# A helical minibinder against an Enterococcus VRR-NUC domain

A tryptophan on a β-strand marked the binding site of this target, a VRR-NUC domain-containing protein from Enterococcus. Around it lay several phenylalanines, a long loop and a helix bearing lysines.

Target sequence: MNELDLQKQIRNSLKVIGHDCWKVDTGPVKRASHKQMNIEKGFPDLFGFRKDDKRIFFIEIKMPKGKLKQEQKEFLLDKNRKGCLNGVARNLVEAIEIIQGTRTIENELEEEK

Starting binder sequence: NEGKYDAEAERKLKDFQKMLKELKEIKKTTEDKIQKEVTKELLSNIKGWISILEENKKKEEQQ

A model of the two together, with the target as the first chain:
Amino acid sequence: MNELDLQKQIRNSLKVIGHDCWKVDTGPVKRASHKQMNIEKGFPDLFGFRKDDKRIFFIEIKMPKGKLKQEQKEFLLDKNRKGCLNGVARNLVEAIEIIQGTRTIENELEEEK
Amino acid sequence: NEGKYDAEAERKLKDFQKMLKELKEIKKTTEDKIQKEVTKELLSNIKGWISILEENKKKEEQQ
Repeated sequence: MNELDLQKQIRNSLKVIGHDCWKVDTGPVKRASHKQMNIEKGFPDLFGFRKDDKRIFFIEIKMPKGKLKQEQKEFLLDKNRKGCLNGVARNLVEAIEIIQGTRTIENELEEEK
Repeated sequence: NEGKYDAEAERKLKDFQKMLKELKEIKKTTEDKIQKEVTKELLSNIKGWISILEENKKKEEQQ
């Protein structure tokens, strides 16, 4: 299973549970430059809204040994400070923990120590 | 296989349009200033992605 397959598996599972969840994929169209784009650097693989209260979440998907880029880390730290659900998931269980509010970018940074 | 590629692009566009609708509603109804500001940022991103996908669709129809 590669990272794209993992992203799809997690997105589909969260949708089956009832959350609004989208994979963020800019597709094959190249942009002229990143300066012309509205897209915030480090935007995570998935975002959505929790079923029951529509609380926003941001989830970066990584393979088991994958590491965050600095831009991804900064994005999630910013959303964590703002009180959004956020974090890094390497499997469905971790994604559910993010949705429940028990896993955040802080957990990822603690594990890097 | 251009038909499968086009279907994927249409699915992305439909998903982004649904996101846009949801975000506009959340923006209207939320009382939380921080949540509203985050929603505004997401709206800007999604509008940009929709614009790109619509431009691609228009170019393909001209070919």

All structures, and all judgments of whether an edit helped, harmed or preserved binding, came from computation rather than measurement.

The starting binder laid two helices across the site. Helix 1 covered target Trp22, Phe47 and Phe49, while helix 2 met target Phe43, Phe47, Ile56 and Phe58 and reached the target's Lys79 and Lys82. Each mutant was made from the running best, initially the starting design, and compared with it. All edits were to the binder.

## 1. Glu22Leu

Binder Glu22, on helix 1, sat near the like-charged target Asp20. Replacing it with leucine gave a poorer predicted binder. The mutant could not be placed reliably on the target, so no contacts explained the loss. Removing an apparent repulsion was evidently not enough.

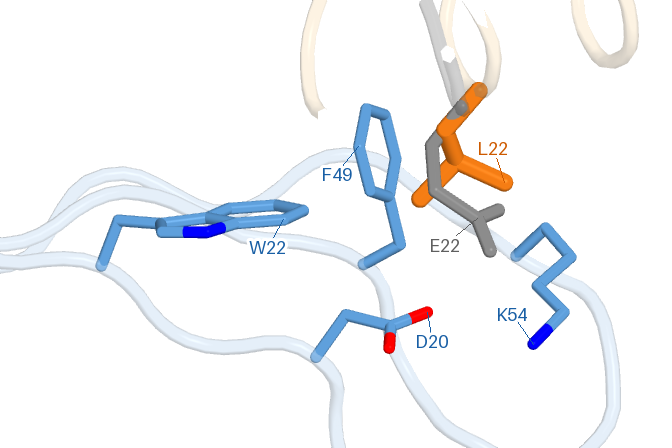
Glu22Leu beside target Asp20, Trp22, Phe49 and Lys54, with the old side chain gray, the new one orange and target residues blue. The close-ups each come from a single predicted structure, whose polar contacts are dashed; some don't hold up in repeat predictions, and the text doesn't count them.

## 2. Glu41Asp

On helix 2, binder Glu41 formed salt bridges with target Lys79 and Lys82 and lay near target Glu40. Aspartate left the score about level. The shorter side chain only grazed Lys82, suggesting that the bridges contributed little or that less repulsion from Glu40 offset their loss.

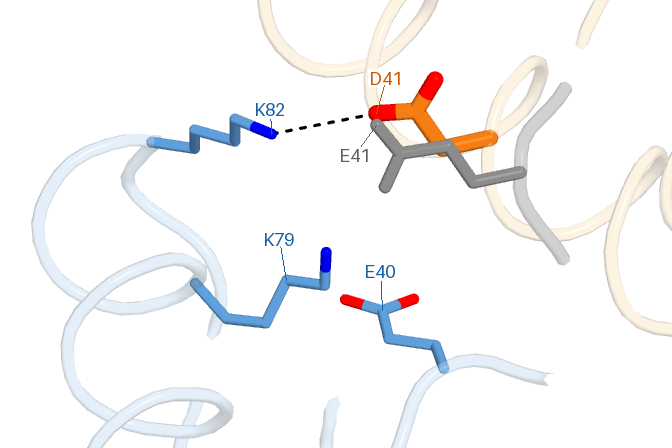
Glu41Asp with target Glu40, Lys79 and Lys82.

## 3. Asn56Met

Binder Asn56, late in helix 2, had no consistent partner on the target. The methionine mutant was neither better nor poorer as a predicted binder and was not kept. Met56 rested on target Ala32, and binder Glu8 and Glu22 found new interactions, without any net benefit.

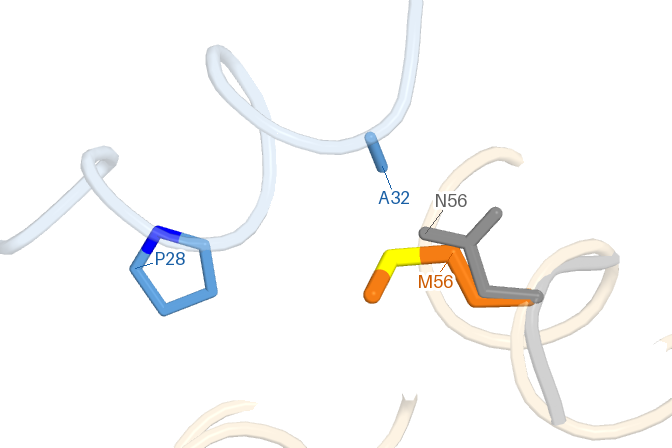
Asn56Met near target Pro28 and Ala32, with the old binder laid onto the new pose.

## 4. Val38Thr

Binder Val38, on helix 2, nestled against target Phe58, Lys82 and Cys84. Threonine scored much the same. It retained Phe58 and Cys84, probably because its branched shape resembles valine's, even with a hydroxyl in place of a methyl.

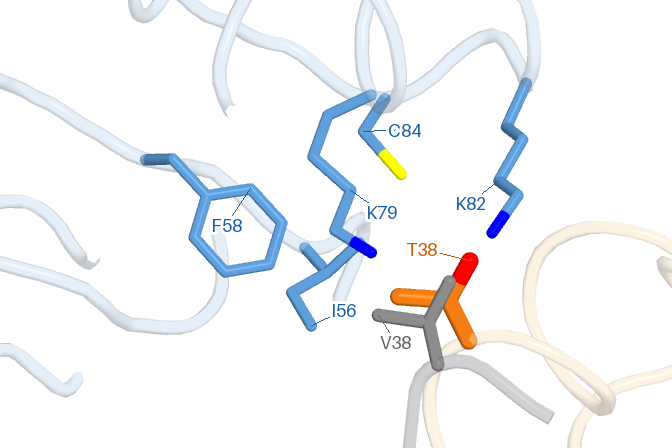
Val38Thr among target Ile56, Phe58, Lys79, Lys82 and Cys84.

## 5. Asp15Phe

Binder Asp15, on helix 1, leaned on target Trp22. With phenylalanine there, the design was inferior by the score. No dependable model of the complex emerged, leaving the cause unknown. An aromatic ring offered to a tryptophan was no guarantee of useful stacking.

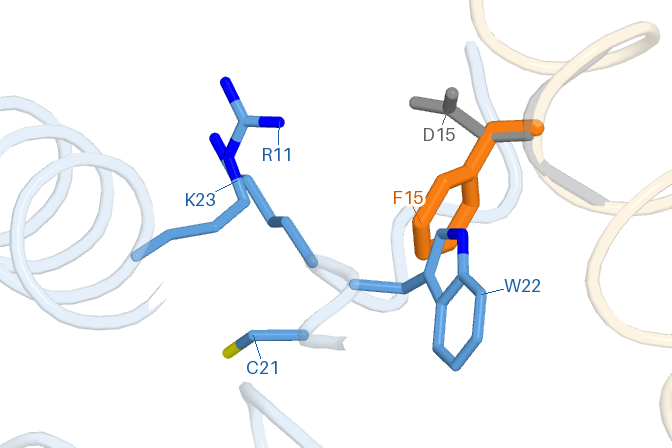
Asp15Phe laid onto the earlier design's pose, near target Arg11, Cys21, Trp22 and Lys23.

## 6. Glu8Tyr

Early in helix 1, binder Glu8 held its negative charge close to target Asp25. The tyrosine mutant was a better predicted binder and became the running best. Tyr8 hydrogen-bonded to Asp25 and lay against target Pro28. The gain plausibly came from replacing repulsion with a neutral hydrogen-bond donor whose ring could also cover the proline.

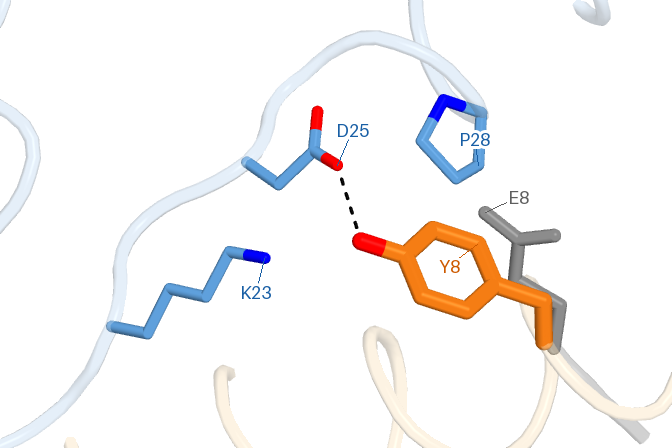
Glu8Tyr near target Lys23, Asp25 and Pro28, with the old binder laid onto the new pose.

## 7. Ile52Ser

Binder Ile52, on helix 2, was in contact with target Met37. Serine proved inferior by the score. It merely brushed target Val29 and Met37, and was probably too small and polar to cover these hydrophobic side chains.

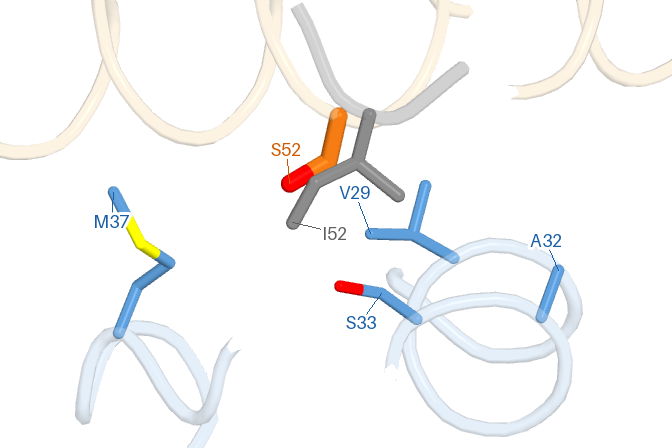
Ile52Ser with target Val29, Ala32, Ser33 and Met37.

## 8. Met19Tyr

In the middle of helix 1, binder Met19 rested on target Trp22. A poorer predicted binder resulted from the change to tyrosine. The ring touched target Trp22 and Phe47, and the hydroxyl bonded to the backbone of target Lys23, but binder Tyr8 lost its contact with target Pro28. Accommodating a rigid ring may have disturbed the fit farther along the helix.

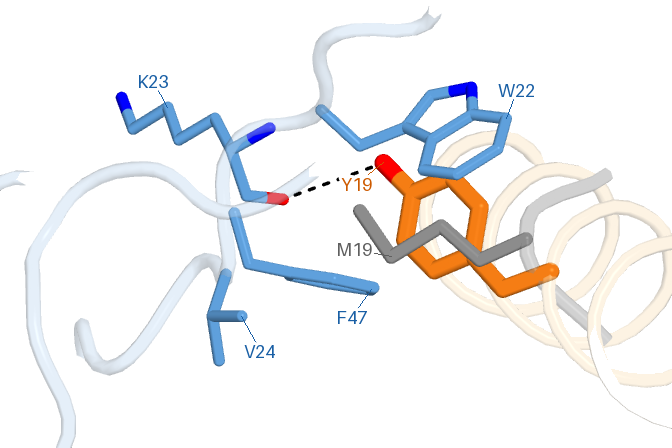
Met19Tyr with target Trp22, Lys23, Val24 and Phe47.

## 9. Val38Leu

In the running best, binder Val38 touched target Lys82 and Cys84. Leucine made no appreciable difference to the score, so valine stayed. The larger residue kept Cys84 and exchanged Lys82 for target Ile56 and Lys79, suggesting a site with room for several shapes.

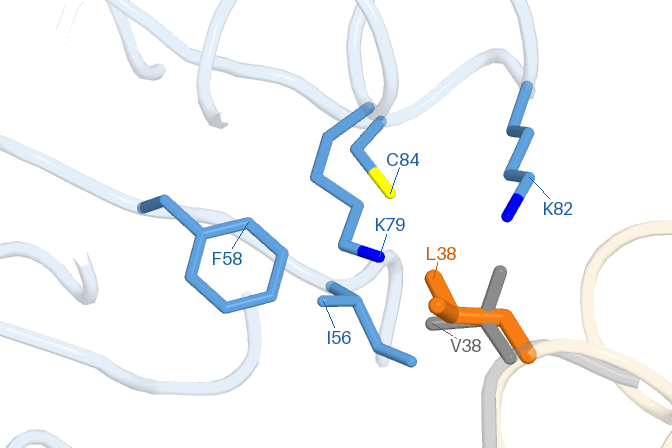
Val38Leu among target Ile56, Phe58, Lys79, Lys82 and Cys84.

## 10. Glu41Lys + Ile52Met

Binder Glu41 was paired with target Lys79 and Lys82, and binder Ile52 lay on target Met37. Changing them together to lysine and methionine produced a far poorer predicted binder. Lys41 formed a salt bridge with target Glu40, Met52 met target Val29 and Ser33, and binder Leu42 lost target Phe58. A positive charge near the target's lysines may have been costly, as may the altered packing, but neither edit was tested alone.

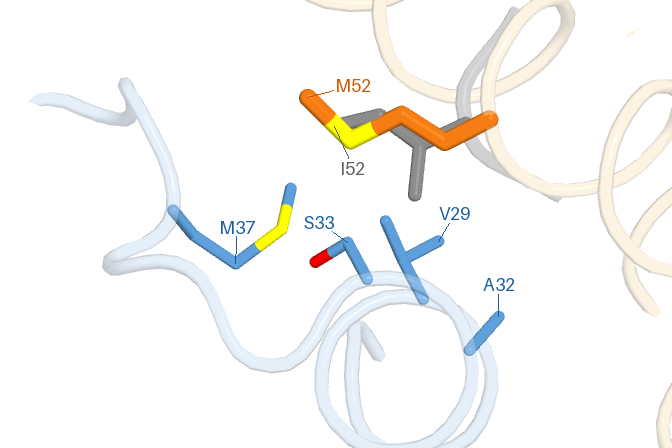
The Ile52Met edit with target Val29, Ala32, Ser33 and Met37.

## 11. Lys12Arg

Binder Lys12, on helix 1, lay against target Pro28. By the score, arginine was inferior. Yet Arg12 formed a salt bridge with target Asp25 and a hydrogen bond to its backbone. These attractive-looking contacts did not explain the outcome.

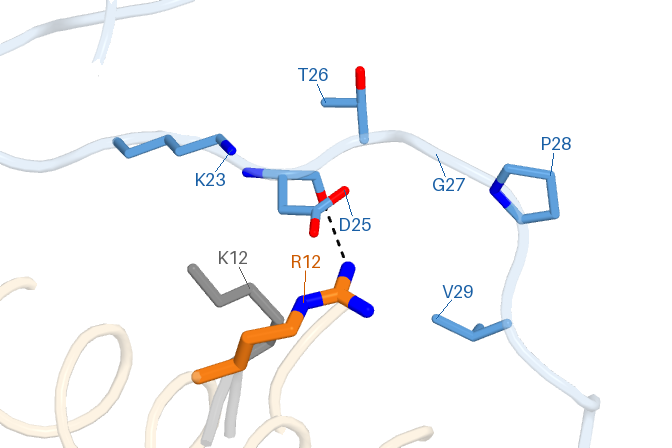
Lys12Arg beside target Lys23, Asp25, Thr26, Gly27, Pro28 and Val29.

## 12. Leu42Ile

Binder Leu42, on helix 2, sat among target Phe43, Phe47, Ile56 and Phe58. Its isomer isoleucine was superior by the score and was carried forward with Tyr8. Ile42 kept the phenylalanines but left Ile56. Elsewhere, binder Glu22 moved away from target Asp20 and hydrogen-bonded to target Trp22, while binder Phe16 reached target Val29. Branching nearer the backbone may have seated both helices more favorably.

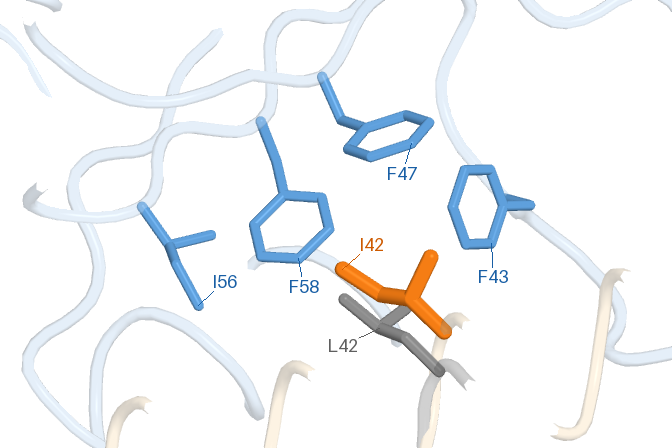
Leu42Ile among target Phe43, Phe47, Ile56 and Phe58.

## 13. Ile52Val

Binder Ile52 now touched target Val29, Ala32, Ser33 and Met37. Trimming it to valine gave a comparable predicted binder, and the running best stood. Val52 retained Val29 and Ala32. Set beside the serine mutant, this suggested that a modest hydrophobic side chain was sufficient.

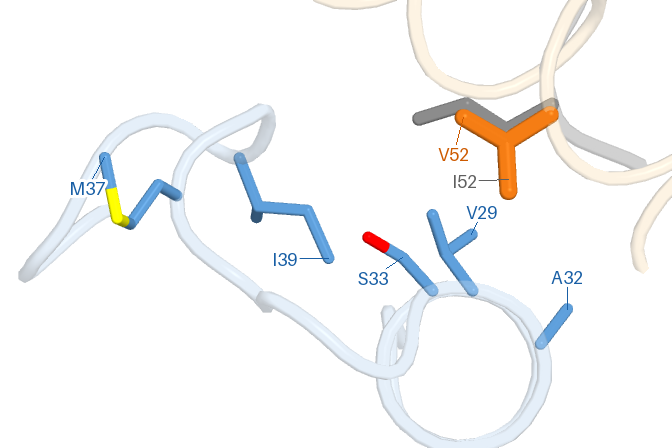
Ile52Val with target Val29, Ala32, Ser33, Met37 and Ile39.

## 14. Phe16Tyr

Binder Phe16, on helix 1, rested against target Val29. Adding a hydroxyl made it tyrosine and left the design inferior by the score. Tyr16 bonded to the backbone of target Asp25 and touched target Met37, but the binder shifted. Its Glu22 lost the bond to target Trp22, and its Leu23 left target Trp22 and Phe47. Satisfying the hydroxyl may have drawn helix 1 off the aromatic patch.

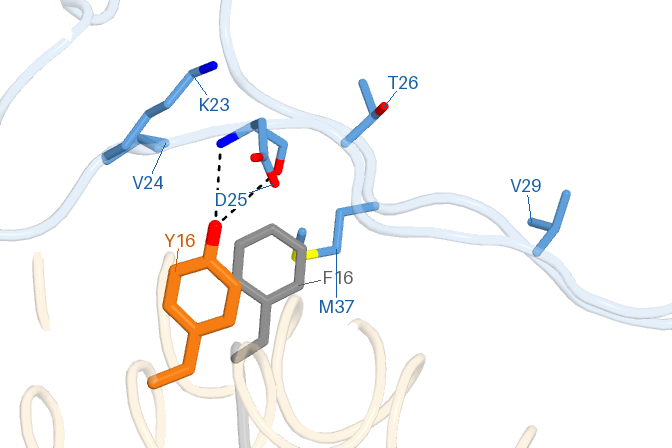
Phe16Tyr with target Lys23, Val24, Asp25, Thr26, Val29 and Met37.

## 15. Met19Val

Binder Met19 spanned target Trp22 and Phe47 in the running best. The valine mutant was a poorer predicted binder. It touched the same residues, so the contacts offered no clear cause. Since tyrosine had also fared worse, methionine's combination of reach and flexibility may have fitted these rings best.

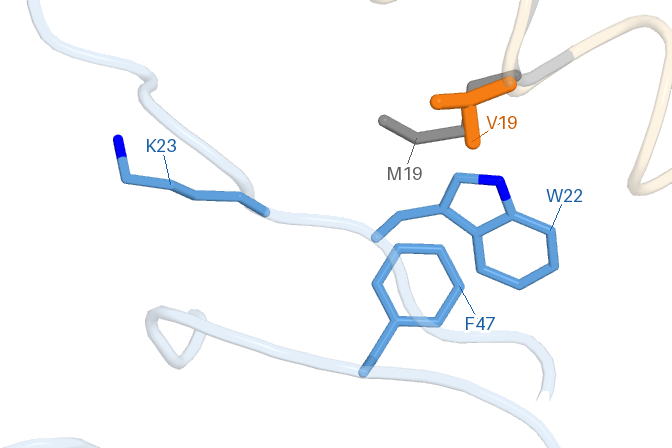
Met19Val with target Trp22, Lys23 and Phe47.

## 16. Asn56Met

Methionine was tried again at binder position 56, where asparagine now lay against target Ala32. This mutant was superior by the score and became the running best. Met56 kept the Ala32 contact, while binder Gly3 gained a backbone hydrogen bond with target Arg31 and binder Asn45 bonded to target Glu40. A nonpolar side chain plausibly suited the alanine, but the same edit had been neutral in mutant 3. Its benefit apparently depended on the fit established with binder Tyr8 and Ile42.

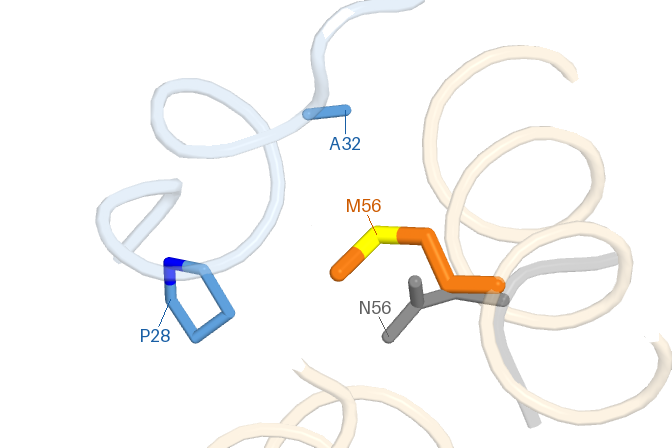
Asn56Met near target Pro28 and Ala32.

## 17. Lys12Ser + Leu23Val

Both edits shortened side chains on helix 1. Binder Lys12 had touched target Asp25 and Pro28 while near the like-charged target Lys23, and binder Leu23 had covered target Trp22, Phe47 and Phe49. Together the edits gave a better predicted binder, and both were kept.

Ser12 retained Pro28, and Val23 retained Trp22 and Phe47. Binder Glu22 also settled against target Trp22, and binder Ile26 against target Asp20. Relief of lysine repulsion or a closer approach of the helix could have helped, but the credit could not be divided between the edits.

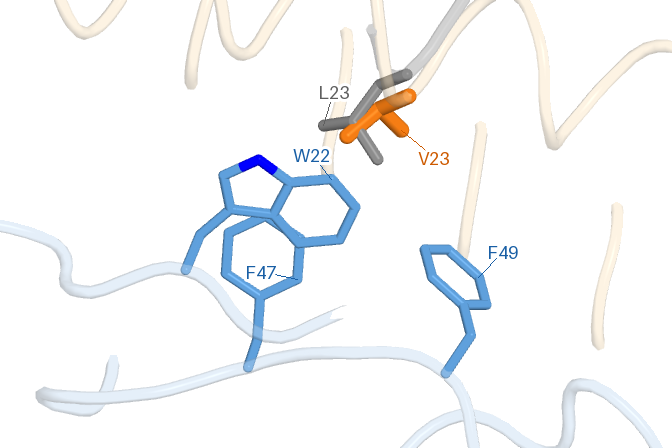
The Leu23Val edit with target Trp22, Phe47 and Phe49.

## 18. Glu41Asp

Binder Glu41 still bridged to target Lys79 and Lys82, with target Glu40 and Asp78 nearby. Aspartate was again equivalent by the score and was not adopted. It made only glancing contact with Glu40 and Lys82. On this patch of mixed charge, lost attraction and reduced repulsion may have roughly cancelled.

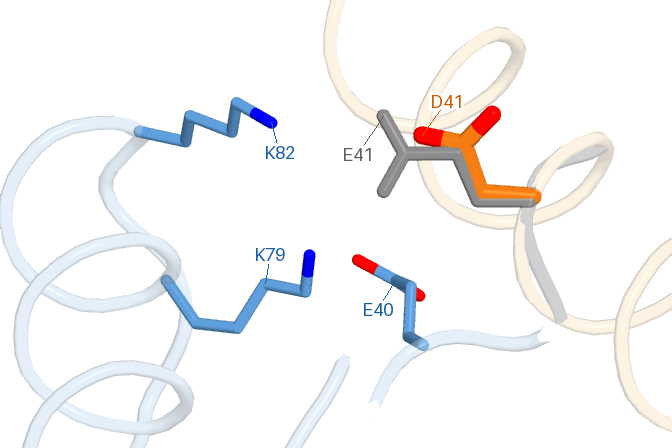
Glu41Asp beside target Glu40, Lys79 and Lys82.

## 19. Ile46Met

Binder Ile46, on helix 2, only skimmed target Phe47. Methionine yielded a poorer predicted binder. It engaged Phe47 no more fully, and binder Asn45 lost contact with target Phe43. Isoleucine may have mattered mainly by supporting its neighbors within the binder.

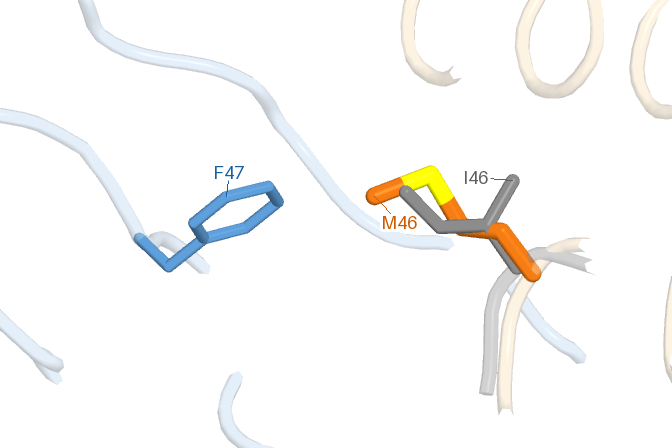
Ile46Met near target Phe47.

## What this target wants from a binder

The best design overall was mutant 17, carrying Glu8Tyr + Lys12Ser + Leu23Val + Leu42Ile + Asn56Met. It was a far better predicted binder than the starting design, and its interface was modelled with confidence.

Final binder sequence: NEGKYDAYAERSLKDFQKMLKEVKEIKKTTEDKIQKEVTKEILSNIKGWISILEEMKKKEEQQ

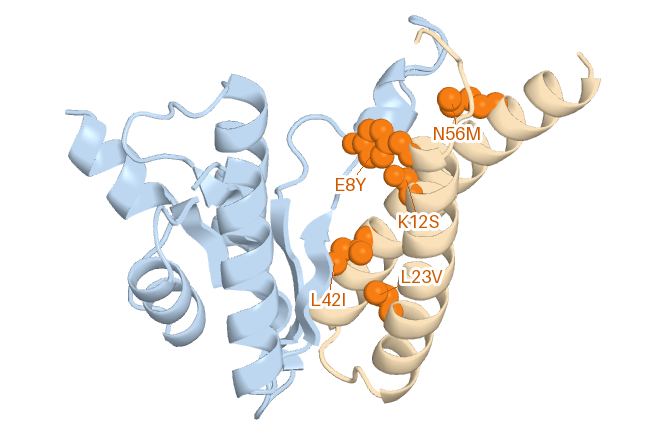
The final complex, with the target pale blue, the binder pale orange and side chains that differ from the start as orange spheres.

The predictions favored aliphatic side chains over the target's aromatic center. Binder Met19 and Val23 covered target Trp22 and Phe47, and binder Ile42 met target Phe47 and Phe58. Shape mattered here: methionine outranked tyrosine and valine at position 19, and isoleucine outranked leucine at 42. Binder position 38 was more tolerant, accepting valine, threonine or leucine. Binder Trp49, never varied, lay broadly across target Val24, Thr26, Val29, Ile39 and Phe43.

Along the target stretch from Asp25 to Ala32, the predictions favored uncharged binder residues: a hydrogen-bonding tyrosine at 8, phenylalanine at 16, isoleucine or valine at 52 and, in the later background, methionine at 56. Serine at 12 was supported only together with valine at 23.

They disfavored arginine at binder position 12, phenylalanine at 15, tyrosine at 16, leucine at 22, methionine at 46 and serine at 52. Either acidic residue served at 41, whereas lysine there combined with methionine at 52 was strongly disfavored. An added hydrogen bond or salt bridge was no assurance of better predicted binding, particularly when it came at the expense of existing hydrophobic packing.